# Nanobody substitutions against a bacterial BolA family protein

A tryptophan in a short helix near the C terminus marks the modelled binding site on this target, a bacterial BolA family transcriptional regulator. Beside it lie strands carrying a tyrosine and several acidic residues. All structures and outcomes here are computed predictions, and none comes from an assay.

Target sequence: MNLDNKIKSRLSKVMDIDYLSINNDTDKHVNHKNYDGGGHIELEIVSSAFEGLSILDQHKLVYKALEGMIKKEIHALAIKTTSTSDWKKE

Starting nanobody (VHH): QLQLVESGGGLVQAGGSLRLSCTASGSTYLMGWFRQGPGKEREFVAYIAGDRGFTYYADSVKGRFTISRDNAKNTLYLQMNSLKSEDTAVYYCAAPEVRRGYLIKVWGKGTRVTVSS

Structure prediction before any mutation:
């Protein structure tokens, strides 16, 4: 199972995924002295599971879903979350 | 980049029906219909989302409109029944897409629906 499919599988266990974008940004970091060889992942997620949650709590759901992957397959993780109610506004 | 093209708009008498279509150039889980009536702000109508096709409707259309999709054809539908003059609007299809790191709402050009009394 590739990294993208593993991430999607983990997220699906805790939320309905209405939209998911996964960007592996590792190539942009290869030449830095602090490069650690792991995945630099950018996620953007739209989900109804985020309804009524603060931004912090929305991100906590994502981190909980990816527990065990952090500091293994995922060395740097950037998250943007949007509730489906917020998406439908304009 | 994602492109959306609506069709199916037209003139219909009050109480009548129309079916709108929106063809997307690629797959997306989340798609919705919005509309802009004369002199009004664009407003939400309905969306369909997720692998299971969860649907949600604005109160003004609930029970009269049905949103659906055909994932094999990348096509979103809006079945509009029991049409009223207040449903007169340009209807737009929309879907999310990340462009240059930002989530945007991609819009079609719209299809005009006119409900005559």
């Amino acid at each position: 199972m590739n990294l993208d499919n593993k991430i999607k599988s983990r997220l699906s266990k805790v939320m309905d995924i209405d939209y998911l974008s996964i960007n592996n940004d590792t190539d942009k970091h290869v030449n830095h002295k602090n490069y650690d060889g792991g995945g630099h992942i950018e996620l953007e997620i739209v989900s109804s599971a985020f309804e009524g949650l603060s931004i912090l709590d929305q991100h906590k759901l994502v981190y909980k879903a990816l527990e065990g992957m952090i500091k293994k397959e995922i060395h740097a993780l950037a998250i943007k979350t949007t509730s489906t109610s917020d998406w439908k506004k304009e | 980049q994602l492109q959306l093209v609506e069709s199916g708009g037209g003139l219909v008498q009050a109480g009548g029906s129309l079916r709108l279509s929106c063809t997307a150039s690629g797959s997306t889980y989340l798609m919705g219909w919005f509309r802009q009536g004369p002199g009004k702000e664009r407003e939400f109508v309905a969306y369909i989302a997720g692998d299971r096709g969860f649907t949600y409707y604005a109160d003004s259309v609930k029970g009269r409109f049905t949103i659906s999709r055909d994932n094999a054809k990348n096509t979103l539908y809006l079945q509009m029944n029991s049409l009223k003059s207040e449903d007169t609007a340009v209807y737009y299809c929309a879907a999310p897409e990340v462009r240059r790191g930002y989530l945007i709402k991609v819009w079609g050009k719209g299809t005009r629906v006119t409900v005559s009394s």

Numbering is sequential along each chain and follows no antibody scheme. Each candidate is made from the baseline, the best design so far, and compared with it. The starting nanobody is the first baseline.

## G32Y and V98N

The G32Y and V98N substitutions are together about neutral for predicted affinity. In the binder's CDR3, Val98 rests against target Tyr19, Ser21 and Glu44 and forms a backbone hydrogen bond to Tyr19, whereas Asn98 finds no lasting partner. Binder Gly32 only grazes target Trp87, while Tyr32 meets target Leu56. The nanobody docks differently, so the tie says little about either residue in the original arrangement. Neither is kept.

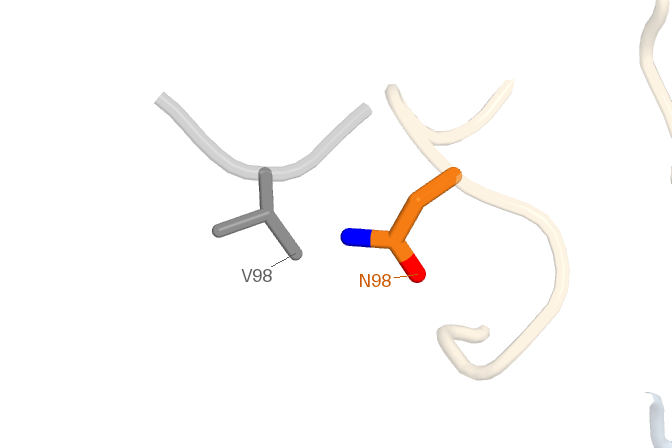
V98N, with the old binder overlaid on the new pose, the old side chain gray and the new orange; target residues, blue in close-ups, are too distant to appear. The close-ups each come from a single predicted structure, whose polar contacts are dashed; the discussion ignores those that don't recur across predictions.

## A49N and R52K

A49N with R52K weakens predicted binding. In CDR2, Ala49 sits against target Asp18 and Arg52 forms a salt bridge with target Asp16. The variant cannot be placed reliably. Lysine preserves the charge, so the cost may lie in losing arginine's broad guanidinium group or in crowding at position 49. The baseline stands.

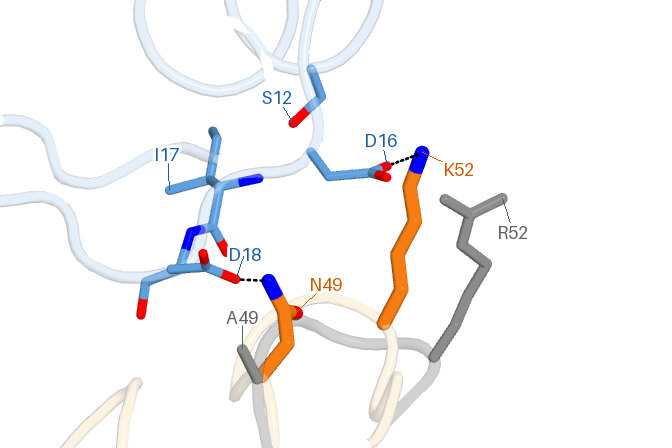
A49N and R52K with target Ser12, Asp16, Ile17 and Asp18.

## Y29H and K105I

Adding Y29H and K105I should make binding weaker. Binder Tyr29 hydrogen-bonds to target Lys8. Binder Lys105 lies along target Trp87 and Glu90 and hydrogen-bonds to the backbone of Trp87, Lys89 and Glu90. An isoleucine side chain cannot supply those bonds, a plausible cause, although the new contacts are uncertain and histidine may contribute. Both are dropped.

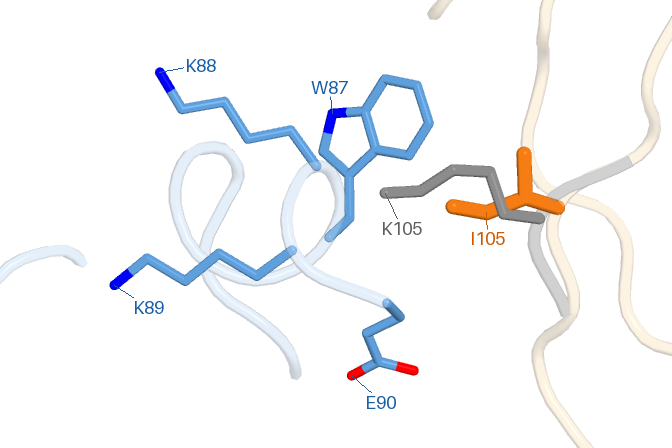
K105I with target Trp87, Lys88, Lys89 and Glu90.

## V98S

Predicted binding deteriorates after V98S, which is not retained. No dependable complex emerges. Serine could in principle keep the backbone hydrogen bond to target Tyr19, so the likelier loss is the nonpolar surface that valine presents to target Tyr19, Ser21 and Glu44.

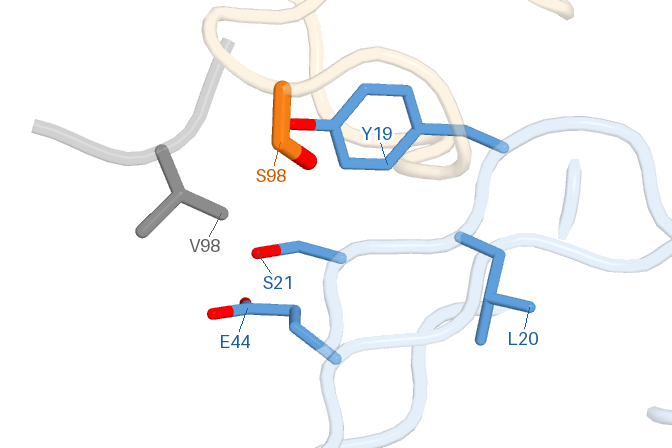
V98S overlaid on the earlier pose, with target Tyr19, Leu20, Ser21 and Glu44.

## Y47V and L103I

Y47V with L103I yields a binder expected to grip the target less firmly than the baseline. Binder Tyr47 leans on Thr84 and Lys88 in the target helix, and binder Leu103 on Tyr19 and Glu44 in the target strands. Both replacements branch close to the backbone and may not reach these surfaces, though their placement is unresolved. Neither carries forward.

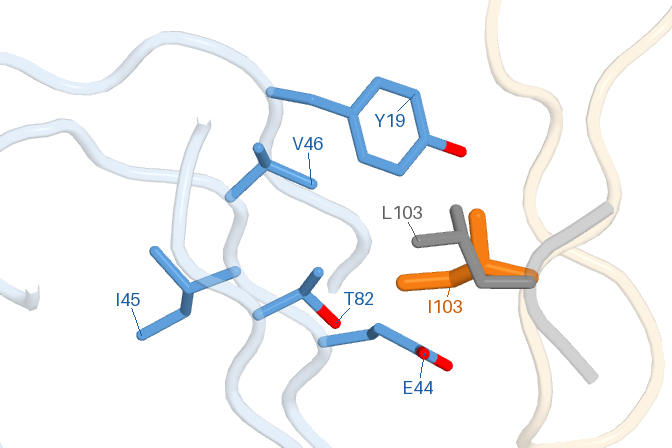
L103I overlaid on the earlier pose, with target Tyr19, Glu44, Ile45, Val46 and Thr82.

## Y56V and G101P

The modelled interaction with the Y56V and G101P variant suffers. Binder Tyr56 contacts target Lys88, and the backbone of binder Gly101 hydrogen-bonds to target Lys80. The variant has no well-defined docking. Proline restricts backbone angles and might distort CDR3, but its effect cannot be separated from that of valine. The baseline is unchanged.

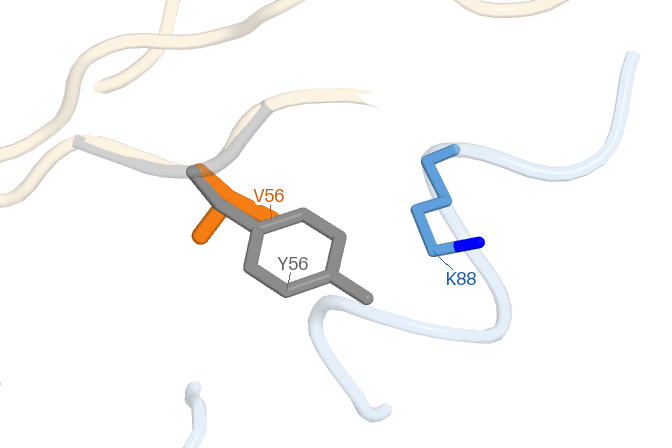
Y56V overlaid on the earlier pose, with target Lys88.

## V98H

The V98H substitution reduces predicted affinity and is set aside. Histidine is larger and more polar than valine, and no trustworthy placement results. Taken with V98S, this suggests that the patch formed by target Tyr19, Ser21 and Glu44 suits a compact nonpolar side chain in the original docking.

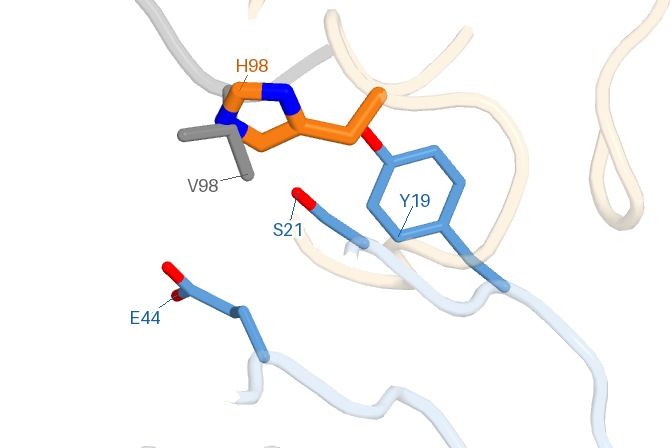
V98H overlaid on the earlier pose, with target Tyr19, Ser21 and Glu44.

## F54R and Y56S

F54R with Y56S improves predicted binding. Binder Phe54 has no consistent partner, whereas Arg54 forms a salt bridge with target Asp18. Binder Ser56 hydrogen-bonds to target Lys88 in place of tyrosine's packing. These polar contacts appear to outweigh the loss of the bridge between binder Arg52 and target Asp16, though neither substitution can take the credit alone. Both enter the baseline.

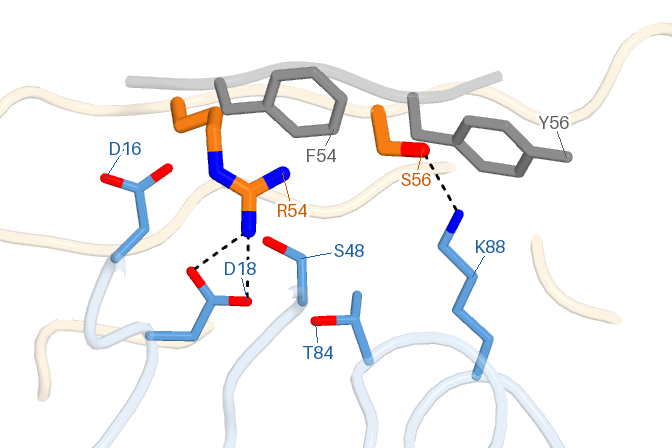
F54R and Y56S with target Asp16, Asp18, Ser48, Thr84 and Lys88.

## P96L and Y102K

Adding P96L and Y102K should make binding much weaker. In CDR3, Pro96 nestles against target Tyr19 and Trp87, while Tyr102 skims target Glu44 and Lys80. The new contacts cannot be assigned. Leucine may disturb a loop shape that proline holds, and lysine may be repelled by target Lys80. Both are discarded.

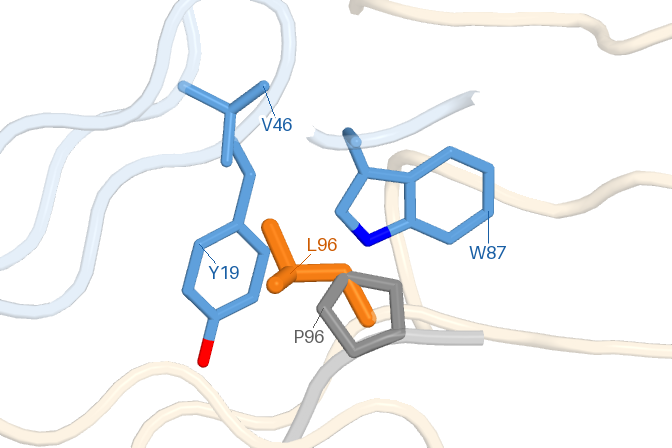
P96L overlaid on the earlier pose, with target Tyr19, Val46 and Trp87.

## L30I and Y47K

Computed binding deteriorates sharply after L30I and Y47K. Leu30 of CDR1 occupies the middle of the site, touching target Asp18, Tyr19, Val46 and Trp87, where even an isomer might fit poorly. Y47K replaces the ring lying on target Thr84 and Lys88 with a positive charge that Lys88 could repel. No reliable structure distinguishes these explanations, and the baseline stays.

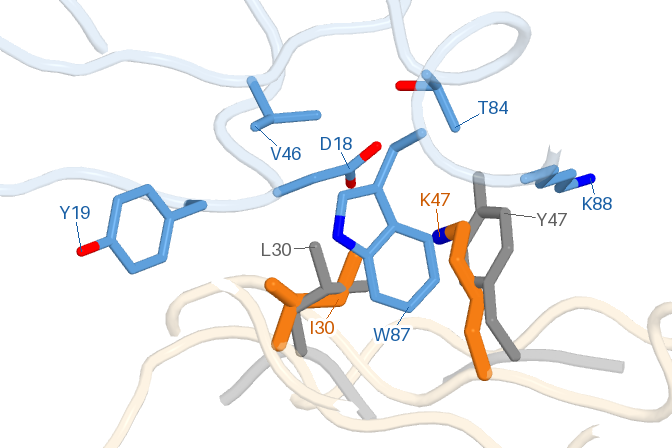
L30I and Y47K with target Asp18, Tyr19, Val46, Thr84, Trp87 and Lys88.

## D51G and Y102N

D51G with Y102N yields a binder predicted to grip the target more firmly. Binder Gly51 gives up aspartate's salt bridge to target Lys8, and Asn102, like the tyrosine before it, only brushes target Glu44 and Lys80. These local contacts do not explain the gain.

Elsewhere, binder Arg54 adds a salt bridge to target Asp16, and binder Val98 regains its backbone bond to target Tyr19 and its contact with Ser21. Binder Leu30 loses contact with target Tyr19, and binder Ser56 its bond to target Lys88. The loops may be settling more favorably overall. Both substitutions join the baseline.

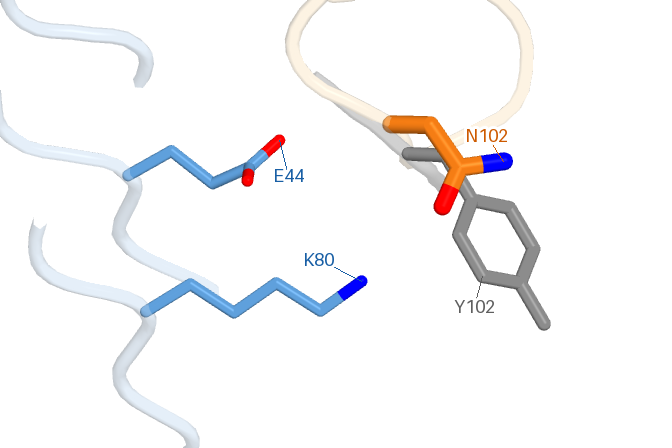
Y102N with target Glu44 and Lys80.

## M31F and G50K

The predicted interaction with the M31F and G50K variant suffers greatly. Binder Met31 lightly touches target Trp87, and binder Gly50 forms a backbone hydrogen bond to target Asp18. Neither replacement holds a contact. Binder Val98 also loses its bond to target Tyr19 and its packing against Ser21. New contacts, from binder Tyr29 to target Tyr19 and binder Tyr47 to target Asp18, suggest that the added bulk shifts the interface. The pair is not kept.

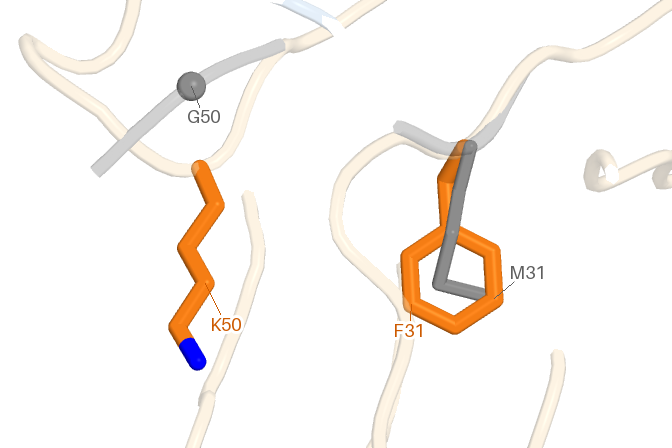
G50K and M31F, with the old binder overlaid on the new pose and no target residue near enough to draw.

## A49K and G101Y

The A49K and G101Y substitutions greatly reduce predicted affinity. Binder Ala49 sits just within reach of target Asp18 and Thr84, and binder Gly101 bonds through its backbone to target Lys80. The variant's docking is indeterminate, but either small residue may leave too little room for a large one. A nearby acid evidently does not guarantee a gain from adding lysine. The baseline holds.

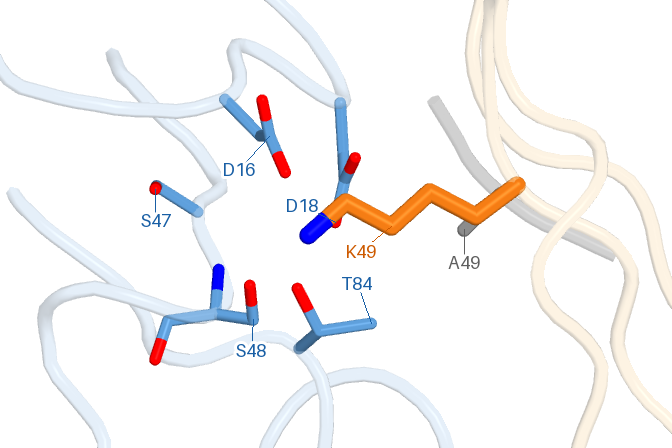
A49K overlaid on the earlier pose, with target Asp16, Asp18, Ser47, Ser48 and Thr84.

## R54P

R54P markedly weakens predicted binding. Binder Arg54 forms salt bridges with target Asp16 and Asp18, whereas proline scarcely reaches Asp18. Hydrogen bonds appear from binder Tyr47 to target Asp18 and binder Ser56 to target Lys88, while binder Val98 leaves target Ser21. This lone substitution supports a role for the charge pairing, although proline may also strain the backbone. Arg54 stays.

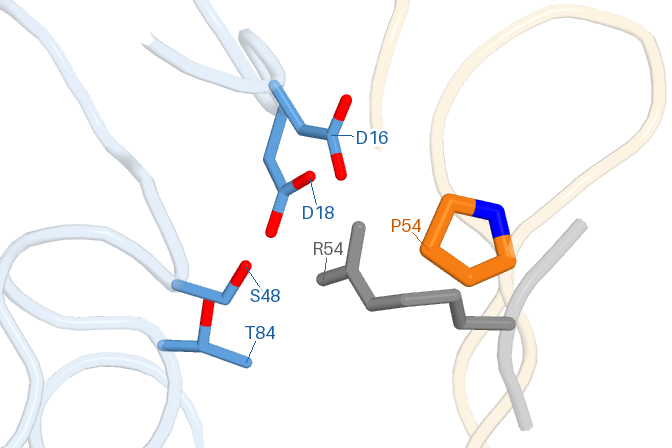
R54P with target Asp16, Asp18, Ser48 and Thr84.

## R52Y and K105V

Adding R52Y and K105V should make binding far weaker. In this baseline, binder Arg52 again pairs with target Asp16, and binder Lys105 lies on target Trp87 while bonding to the backbone of Trp87 and Lys89. The variant has no credible placement. Each substitution removes a long, positively charged hydrogen-bond donor, so either could be responsible. Neither is adopted.

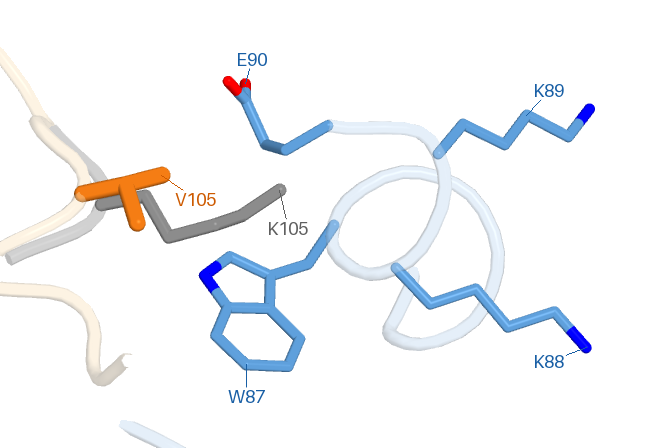
K105V with target Trp87, Lys88, Lys89 and Glu90.

## P96G and G101L

Modelled binding deteriorates severely after P96G and G101L. The first removes the ring that meets target Tyr19 and Trp87, and the second adds bulk where the binder backbone bonds to target Lys80. Loosening CDR3 at one point and restricting it at another may alter its shape, but the complex is too uncertain to show this. The baseline remains.

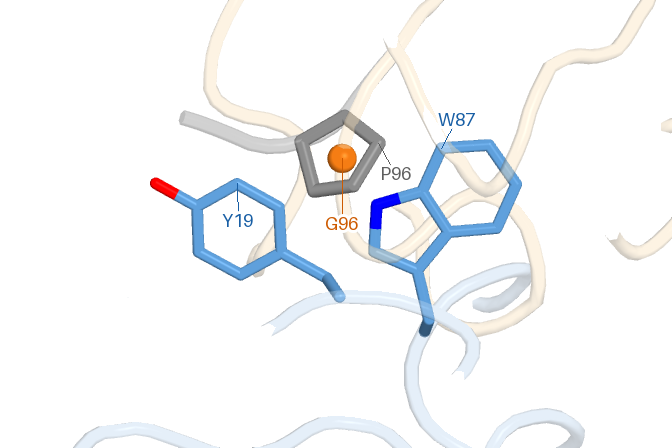
P96G overlaid on the earlier pose, with target Tyr19 and Trp87.

## G32V and V98F

G32V with V98F yields a binder expected to grip the target far less firmly. Binder Gly32 lies at the edge of target Trp87, and binder Val98 fits against target Tyr19, Ser21 and Glu44. Both replacements are larger, so crowding is a reasonable inference, though no clear binding arrangement emerges. Both are left behind.

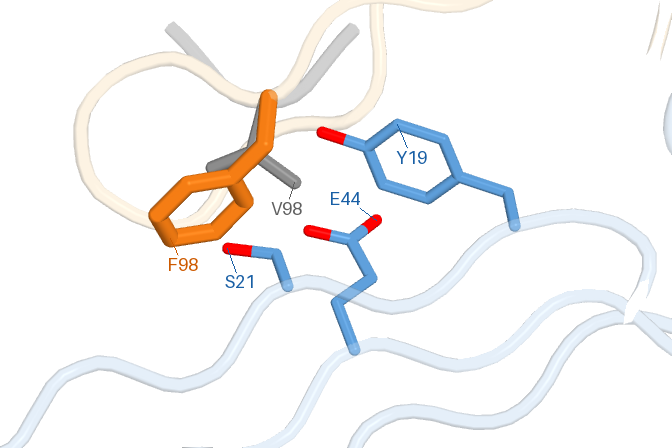
V98F with target Tyr19, Ser21 and Glu44.

## Y29Q

The computed interaction with the Y29Q variant benefits. In this baseline, binder Tyr29 makes only glancing contact with target Ile17 and Asp18. Gln29 lies against target Tyr19 and hydrogen-bonds to the backbone of Leu20. Binder Leu30 and Gly50 also gain backbone-to-backbone bonds with target Asp18. The slimmer, flexible amide may let CDR1 seat more closely along the target strand. Y29Q is kept.

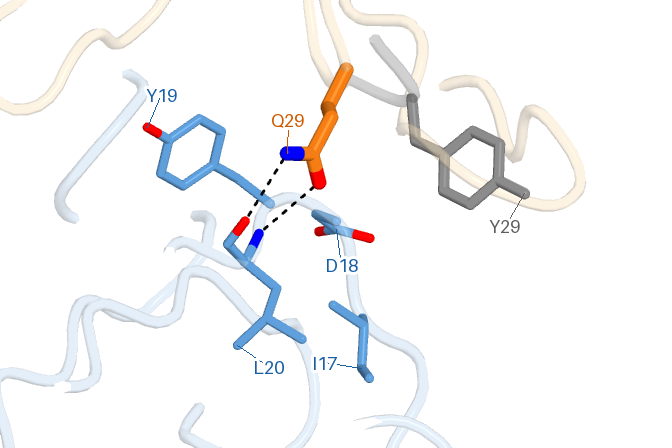
Y29Q with target Ile17, Asp18, Tyr19 and Leu20.

## Y29Q, D51G, F54R, Y56S and Y102N together

The best design overall combines these substitutions. It is predicted to bind far better than the starting nanobody, with moderate confidence in the modelled interface.

Final sequence: QLQLVESGGGLVQAGGSLRLSCTASGSTQLMGWFRQGPGKEREFVAYIAGGRGRTSYADSVKGRFTISRDNAKNTLYLQMNSLKSEDTAVYYCAAPEVRRGNLIKVWGKGTRVTVSS

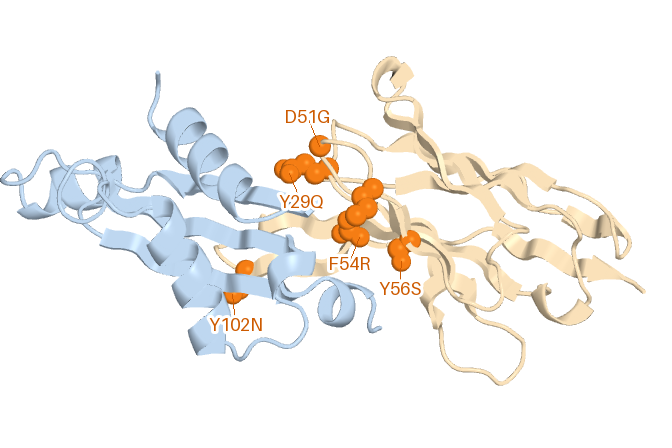
The final complex, with the target pale blue, the binder pale orange and side chains that differ from the start as orange spheres.

## What this target wants from a binder

The predictions favor close nonpolar packing around target Tyr19 and Trp87, supplied by binder Leu30, Pro96, Val98 and Leu103. The evidence is most direct for Val98, where serine and histidine each lower predicted affinity alone. Along the target's C-terminal helix and tail, the favored design uses aromatic Phe34, Phe44 and Tyr47, with Lys105 donating hydrogen bonds to the target backbone and Arg42 pairing with target Glu90.

Around this center, the predictions favor polar partners: binder Arg52 and Arg54 opposite target Asp16 and Asp18, and Gln29 beside the backbone of target Leu20. Binder Ser56 and Asn102 end up hydrogen-bonded to target Lys88 and Lys80, respectively, although they, like Gly51, are supported only as members of pairs.

The predictions disfavor bulk at binder Ala49, Gly50 and Gly101, replacing Pro96 or Tyr47, and removing the charge of Arg54 or Lys105. Apart from Arg54, these cautions rest on paired substitutions. Overall, they favor keeping residues small where the binder backbone approaches the target, and long and positive where it faces acidic groups or exposed backbone.